# Substitutions in a nanobody designed against the flavin reductase RutF

The target is a flavin reductase (DIM6/NTAB) family NADH-FMN oxidoreductase, RutF, from Micromonospora, possibly a single domain of it.

Target sequence: MDEDDLSVPHRPDTGWLCADCARPWPCPIFRGRLRILYHRESDKLVTFMEHFRERAAEELTDLSPAEIEARFLGWISDPPPRRRLRSI

Starting nanobody, numbered sequentially along the chain: QVQLQESGGGLVQAGGSLRLSCAASERIFSFMDVGWFRQAPGREREFLAQINGGGTRIYYAESVKDRTTISRDNAKNTVYLEMNNLNADDTGIYFCAASFFFRIGRSDRYDYWGQGTQVTVSS

Here is the predicted structure of the unmutated complex.
């Protein structure tokens, strides 16, 4: 199953890993899909991810609140991964 | 924030049919599993059916599978429940719920819930 295939949902498993790629959820692929879906609507993306941050804080008790916030919300303000475009 | 709204409830004659709709406020809904539940007075909430985001994986509670159909139209951001041959035991409040979690029929695993729509089956 191709990780970039839109039929692959990249949803969290019960341990909050991506069920398809095993990376911490939200995985890089799902983050990219969310940025596209919520283009120009970052306040709605924050609201959507806050729901999961709250649930994860209850279930991932070995992570600090700061670690949970960074994982679920901190990536939203970061620029998306992209091809190298720099010139010298 | 995904908001869900059920519609299509009301009074139905015994032997009749219902068609309920669950409309969502956000396009992310098309990636979610959506389930239908019902609750009769004095009883626990009962799972009826679930459909995945792509519409390719459908599950029915055994008690209703012979007269129930779940479907979705992602272009309309809506999931449907049709149930035929209704009887008095089908009276109750019908809820839709949506989740990313990979669970079937577990109400504690749904992230978003509608307010419910009343269905009353008269004799």
């Amino acid at each position: 199953m191709d990780e970039d295939d839109l039929s692959v949902p990249h949803r969290p498993d019960t341990g909050w890993l991506c069920a398809d790629c095993a990376r911490p959820w939200p995985c890089p692929i799902f983050r990219g899909r969310l940025r596209i879906l919520y283009h120009r609507e970052s306040d709605k993306l924050v609201t959507f991810m806050e729901h999961f941050r709250e649930r994860a804080a209850e279930e991932l008790t070995d992570l600090s609140p700061a670690e949970i916030e960074a994982r679920f919300l901190g990536w939203i303000s970061d620029p998306p991964p992209r091809r190298r475009l720099r010139s010298i | 924030q995904v908001q869900l709204q059920e519609s299509g409830g009301g009074l139905v004659q015994a032997g009749g049919s219902l068609r309920l709709s669950c409309a969502a406020s956000e396009r992310i809904f098309s990636f979610m599993d959506v389930g239908w539940f019902r609750q009769a007075p004095g009883r626990e909430r009962e799972f009826l059916a679930q459909i995945n985001g792509g519409g390719t994986r459908i599950y029915y509670a055994e008690s209703v599978k012979d007269r129930t159909t779940i479907s979705r139209d992602n272009a309309k951001n809506t999931v449907y429940l049709e149930m035929n041959n209704l009887n008095a035991d089908d009276t109750g409040i019908y809820f839709c719920a949506a989740s990313f979690f990979f669970r079937i029929g577990r109400s504690d695993r749904y992230d978003y819930w509608g307010q419910g729509t009343q269905v009353t089956v008269s004799s």

All structures and binding outcomes here are computed predictions, not measurements.

## Round 1: F31->M/D33->M

The F31->M/D33->M variant, modelled with the target, is seemingly a weaker binder than the starting design. In the binder's CDR1, F31 originally rests against target L37, and D33 forms a salt bridge with target R11. Methionine supplies neither a ring nor a negative charge, and the variant cannot be placed reliably. Either loss could be responsible.

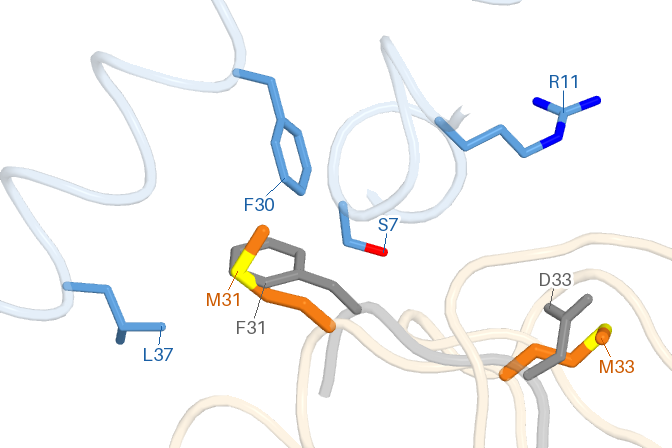
F31->M/D33->M near target R11, F30 and L37, with old side chains in gray, new ones in orange and target residues in blue. The close-ups each come from a single predicted structure, whose polar contacts are dashed; the description keeps to bonds found in a majority of the models.

## Round 2: D33->M/F101->L

Variant D33->M/F101->L shows a predicted loss in affinity. The aspartate that pairs with target R11 is again removed. In CDR3, leucine replaces a ring that lies against target P12, W16, F52 and R55, and probably covers less of that surface. No dependable pose emerges to separate the effects.

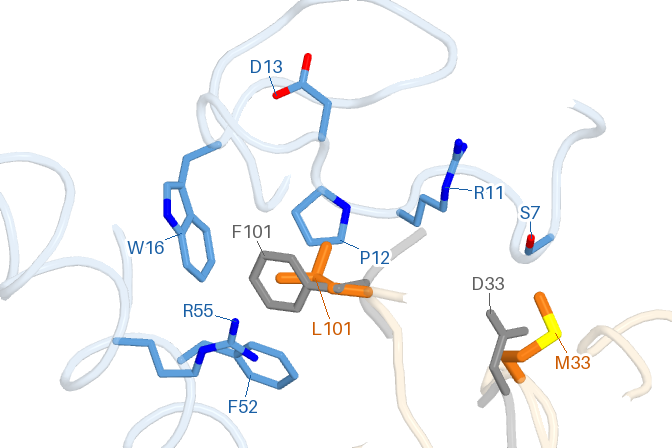
D33->M/F101->L with target R11, P12, W16, F52 and R55.

## Round 3: M32->A/Y112->L

What M32->A/Y112->L does is reduce predicted binding. Binder M32 in CDR1 touches target F48, and binder Y112 in CDR3 touches H51 on the same target helix. Shrinking both side chains may leave that helix poorly covered, although the variant's placement is too uncertain to confirm this.

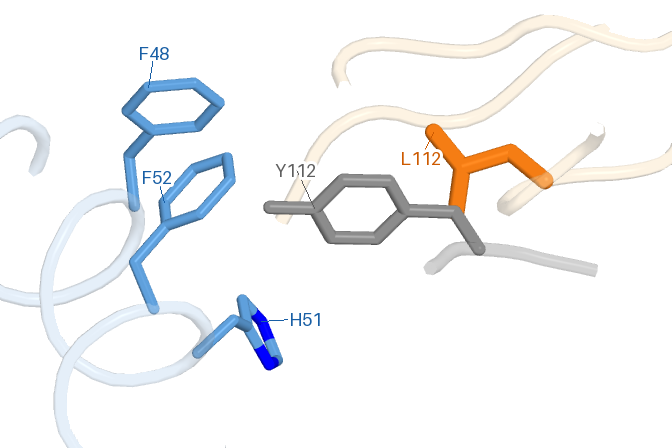
Y112->L beside target F48, H51 and F52.

## Round 4: R109->P/D111->K

With R109->P/D111->K, modelled binding comes out weaker than for the running best, still the starting design. Proline removes a CDR3 positive charge close to target R55, but lysine introduces another. It also displaces an aspartate that hydrogen-bonds to target H51 and forms a salt bridge with R55. The pose is unresolved, and the charge reversal is a plausible cause, as is backbone restriction by proline.

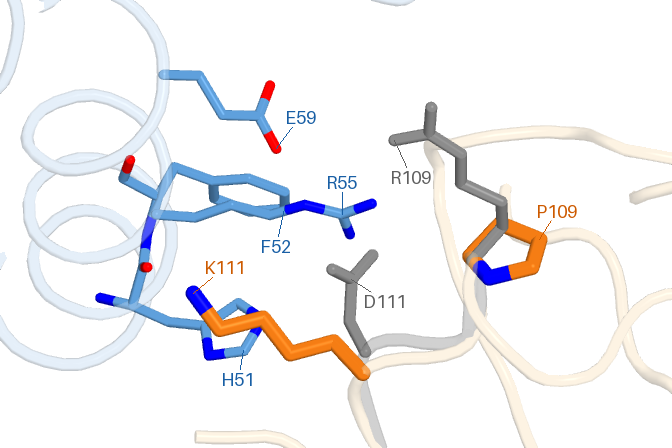
R109->P/D111->K laid onto the earlier design's pose, with target H51, F52, R55 and E59.

## Round 5: D33->F/F102->P

The D33->F/F102->P variant is seemingly a weaker binder in the model. Both original residues engage target R11, D33 through charge and F102, in CDR3, through packing. The replacements remove the salt bridge and constrain the loop backbone, and no trustworthy pose results. Every loss of D33 so far has been unfavorable, though always alongside another substitution.

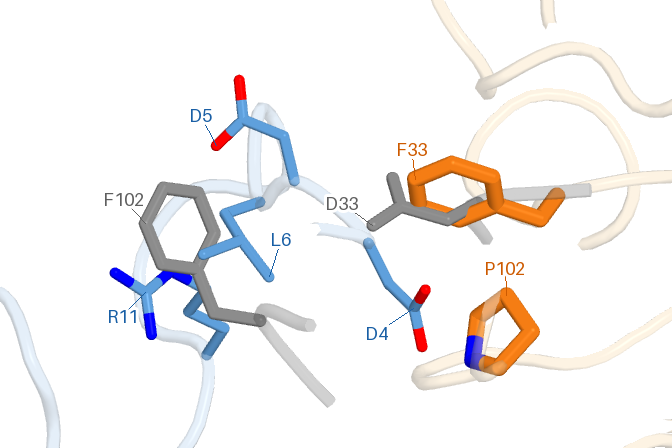
D33->F/F102->P near target D5, L6 and R11.

## Round 6: F101->K

Variant F101->K shows a computed loss in affinity. Alone, this substitution exchanges the ring lying among target P12, W16, F52 and R55 for a flexible, charged chain, and the model finds no convincing placement. In this sequence background, lysine apparently cannot make up for the aromatic packing.

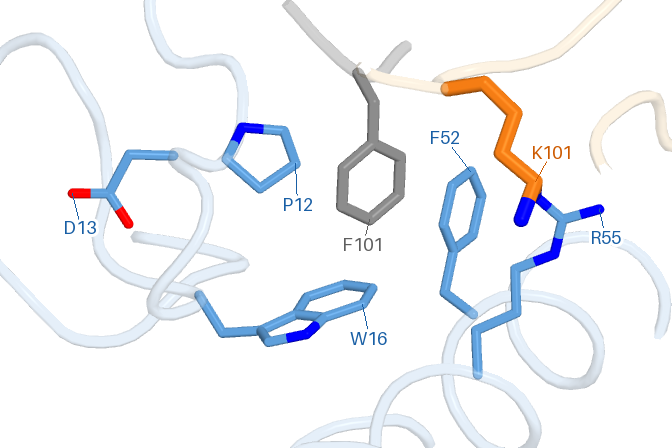
F101->K among target P12, D13, W16, F52 and R55.

## Round 7: F100->L/R109->L

F100->L/R109->L is predicted to boost binding, and it becomes the running best. Binder L100 keeps the backbone hydrogen bond to target R11 and the packing against F30, F48 and F52, while its side chain exchanges contact with R11 for W25. Binder L109 only grazes target R55, without the like charge of arginine.

Elsewhere, binder E26 gains packing and a hydrogen bond with target Y38, and binder F101 reaches target D13. A better fit in the aromatic pocket and relief of repulsion may both contribute.

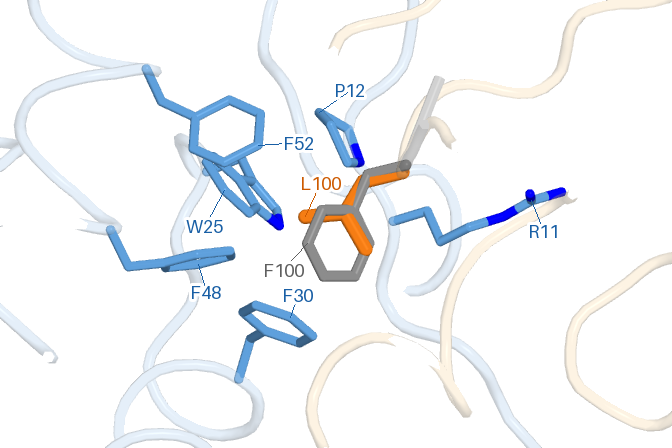
F100->L among target R11, W25, F30, F48 and F52.

## Round 8: F102->V

With F102->V, predicted binding is about equal to that of the running best, and the substitution is not kept. Valine packs against target R11, which the phenylalanine only brushes in this background. Binder L100 also gains packing on R11 but loses its backbone hydrogen bond to it, and binder R103 no longer lies close to target R55. These changes may roughly cancel.

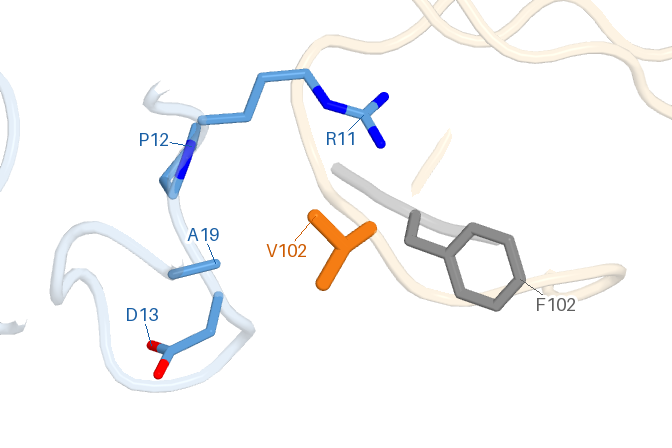
F102->V beside target R11, P12, D13 and A19.

## Round 9: M32->Y/F102->A

The M32->Y/F102->A variant, modelled in complex, appears to bind more weakly than the running best. Binder Y32 meets target F48 as methionine does, A102 gains a backbone-to-backbone hydrogen bond with target P12, and binder F31 picks up target F30. However, binder E26 lets go of target Y38, and binder V2 leaves target F48. These peripheral losses may outweigh the gains.

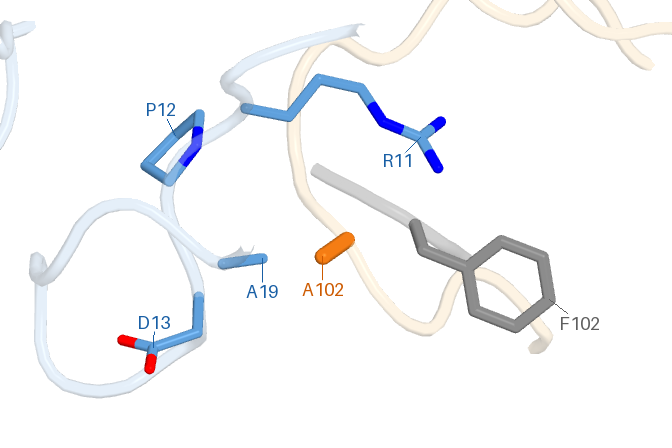
F102->A beside target R11, P12, D13 and A19.

## Round 10: S99->I/F101->K

Variant S99->I/F101->K shows a predicted gain in affinity and is carried forward. Binder K101 retains packing on target P12 and W16, gives up D13, F52 and R55, and forms a salt bridge with E59. Position 99 goes from marginal contact with target R11 to no persistent contact.

Around them, binder F102 settles against target R11, L109 makes a backbone hydrogen bond to target R55, and Y112 meets target F48 as binder M32 leaves it. Binder R103 is no longer near target R55. Because F101->K alone is unfavorable in round 6, lysine probably needs support from I99, L100 or L109 to reach its acidic partner.

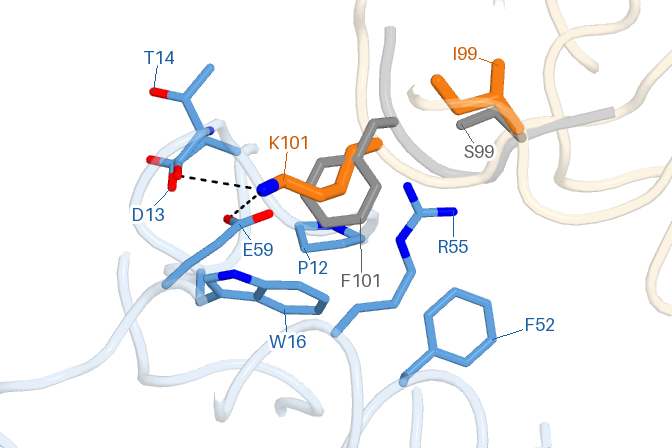
S99->I/F101->K with target P12, W16, F52, R55 and E59.

## Round 11: M32->F/G54->L

M32->F/G54->L leaves predicted binding about where it was and is not adopted. Binder F32 packs against target F48 and F52, where methionine now has no lasting contact. In CDR2, L54 reaches target S7, whereas glycine only skims L6. Binder F31 trades target L6 for F30, and binder E26 loses target Y38, so the added bulk seems to redistribute contacts without a net benefit.

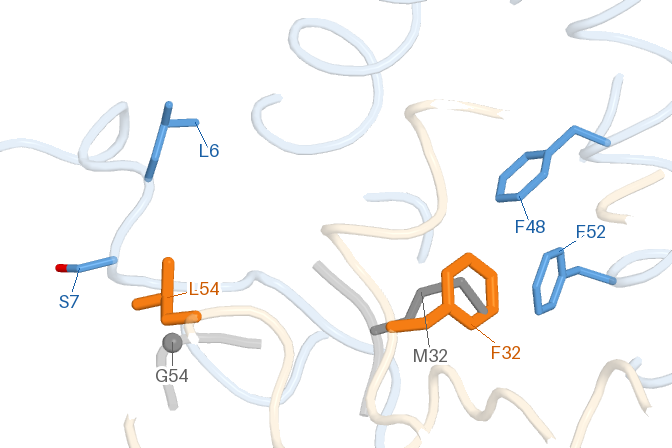
M32->F/G54->L with target L6, S7, F48 and F52.

## Round 12: L100->F/Y112->D

With L100->F/Y112->D, computed binding comes out far weaker than for the running best. Binder L100 sits among target R11, P12, W25, F30 and F52, and Y112 lies against target F48. The variant has no reliable pose. Since the starting design accommodates F100, placing an acid against the aromatic F48 is a likely culprit, though the larger ring may also fit the altered CDR3 poorly.

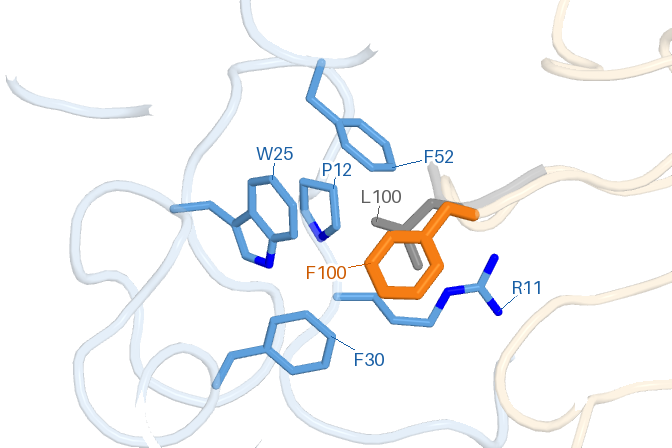
L100->F among target R11, P12, W25, F30 and F52.

## Round 13: F31->I/G54->P

The F31->I/G54->P variant is seemingly a weaker binder when modelled with the target. Binder F31 spans target L6, R33 and L37, while isoleucine reaches only F30. Binder P54 gains target S7, and binder E26 loses its packing on target Y38. The ring's broader coverage probably matters, but an effect of proline on CDR2 cannot be excluded.

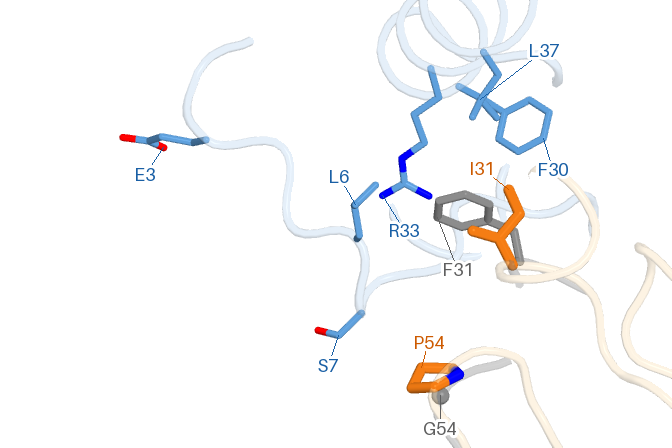
F31->I/G54->P with target L6, S7, F30, R33 and L37.

## Round 14: R27->N/K101->D

Variant R27->N/K101->D shows a large predicted loss in affinity. Binder R27, in CDR1, has only a glancing contact with target L37, whereas K101 lies along target P12 and W16 and pairs with E59. Aspartate is too short to reproduce that packing and would be expected to repel E59. This is the likelier explanation, although the variant cannot be positioned with confidence.

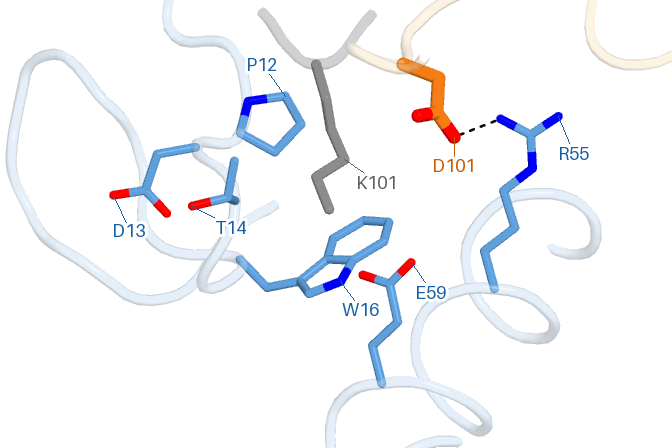
K101->D with target P12, D13, W16 and E59.

## Round 15: L100->E/D111->E

What L100->E/D111->E does is sharply reduce modelled binding, leaving no credible pose. Glutamate at 100 would bury a charge among target W25, F30 and F52, which is usually costly. Glutamate at 111 conserves the charge, but its extra length may upset the packing against target H51 and F52, the hydrogen bond to H51 and the salt bridge with R55.

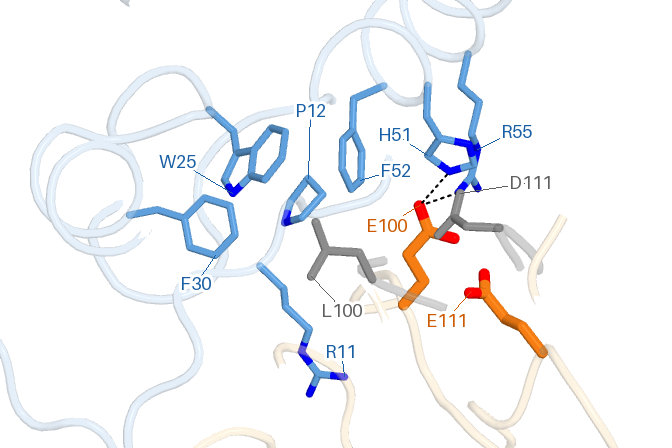
L100->E/D111->E with target W25, F30, H51, F52 and R55.

## Round 16: I28->V/R103->V

With I28->V/R103->V, predicted binding comes out stronger, giving a new running best. In CDR1, V28 keeps target L37 and F48 and exchanges F30 for Y38. Binder F31 takes up target F30 in place of L6, while binder E26 stops packing on target Y38.

In CDR3, V103 lightly touches target R11 and T14, where arginine has no stable contact. Its neighbor F102 gains packing on target A19 and a backbone-to-backbone hydrogen bond with P12. Removing a positive charge may let CDR3 approach the R11 loop, but neither substitution is tested alone.

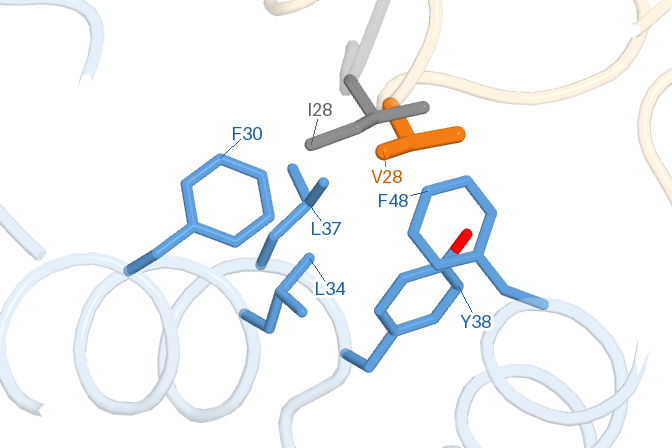
I28->V among target F30, L37, Y38 and F48.

## Round 17: F102->Y/D108->P

The F102->Y/D108->P variant is seemingly a much weaker binder in the model. Binder Y102 keeps target R11 but loses A19 and the backbone bond to P12. At CDR3 position 108, proline gives up a faint contact with target R55.

Binder V28 also leaves target Y38, and new contacts from binder V2 and M32 to target F48, and from binder I104 to target T14, do not compensate. Either the added hydroxyl or the rigid proline could pull CDR3 out of register.

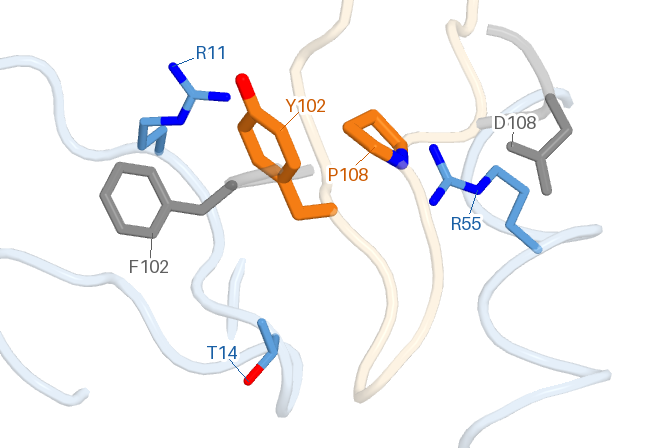
F102->Y/D108->P with target R11, T14 and R55, the old binder laid onto the new pose.

## Round 18: F102->V

Variant F102->V shows a computed gain in affinity and is kept. Like phenylalanine, valine packs against target R11 and A19 and shares a backbone hydrogen bond with P12, so the contacts do not explain the gain. Its β-branched shape may favor an extended backbone here. The same substitution is neutral in round 8, which suggests that its benefit depends on the intervening changes.

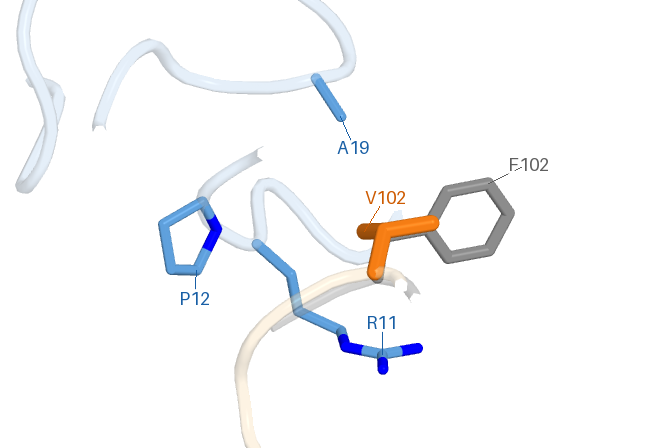
F102->V beside target R11, P12 and A19.

## Round 19: D33->T/Y112->H

D33->T/Y112->H is predicted to reduce binding greatly, and the running best stands. Threonine cannot reproduce the salt bridge between binder D33 and target R11, and histidine offers a smaller, more polar ring than Y112 against target H51. No well-defined pose is obtained, so the loss cannot be assigned to one position.

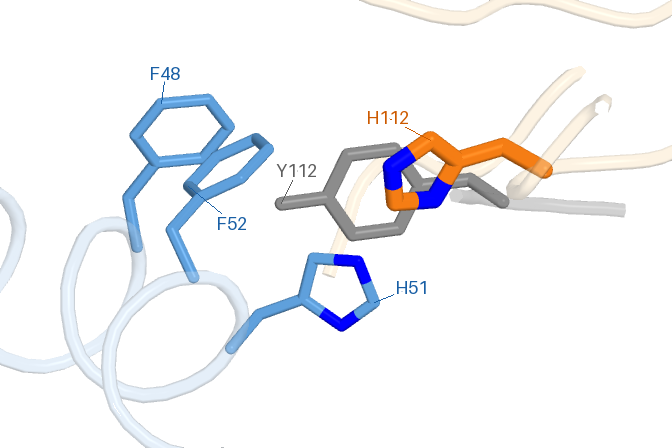
Y112->H beside target F48, H51 and F52.

## The final design

The best design overall is that of round 18, which carries I28->V/S99->I/F100->L/F101->K/F102->V/R103->V/R109->L. Its interface is modelled with confidence, and it is predicted to bind far more strongly than the starting nanobody.

Final sequence: QVQLQESGGGLVQAGGSLRLSCAASERVFSFMDVGWFRQAPGREREFLAQINGGGTRIYYAESVKDRTTISRDNAKNTVYLEMNNLNADDTGIYFCAAILKVVIGRSDLYDYWGQGTQVTVSS

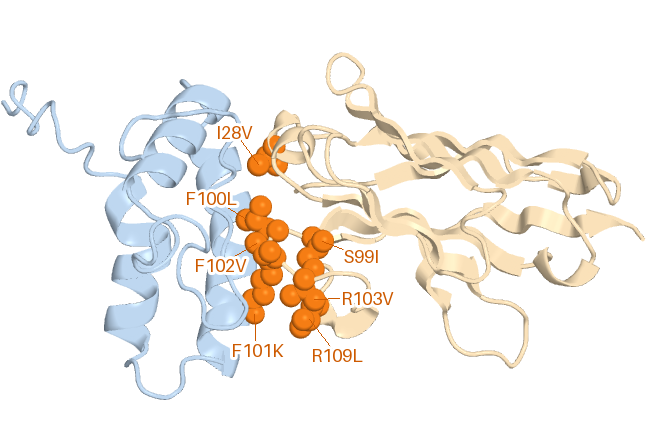
The whole final complex, with the target in pale blue, the binder in pale orange and side chains that differ from the start as orange spheres.

## What this target wants from a binder

The predictions favor a CDR3 that bridges the target's R11 loop and its helices. Binder position 100 suits leucine, which fills the pocket of target P12, W25, F30 and F52. Position 101 suits lysine, lying along target P12, T14 and W16 and pairing with E59, but only with a supportive surrounding loop. Both residues hydrogen-bond to target R11 through the backbone. In that setting, position 102 suits a compact valine against target R11 and A19, with a backbone bond to P12.

In CDR1, the predictions favor hydrophobic coverage, with V28 against target L37, Y38 and F48, and an aromatic F31 across target F30, R33, L34 and L37. They also favor keeping binder D33 opposite target R11, D111 opposite target H51 and R55, and Y112 against target H51. Every variant altering these last positions fares worse, although each includes a second substitution.

The modelled outcomes argue against acids at binder positions 100, 101 and 112, and against prolines at the CDR3 positions tried. Near target R11 and R55, they lean toward neutral residues over arginine at binder positions 103 and 109. Extra bulk at 32 and 54 brings no predicted benefit. Most of these preferences rest on paired substitutions, and those at 101 and 102 change with the rest of the sequence.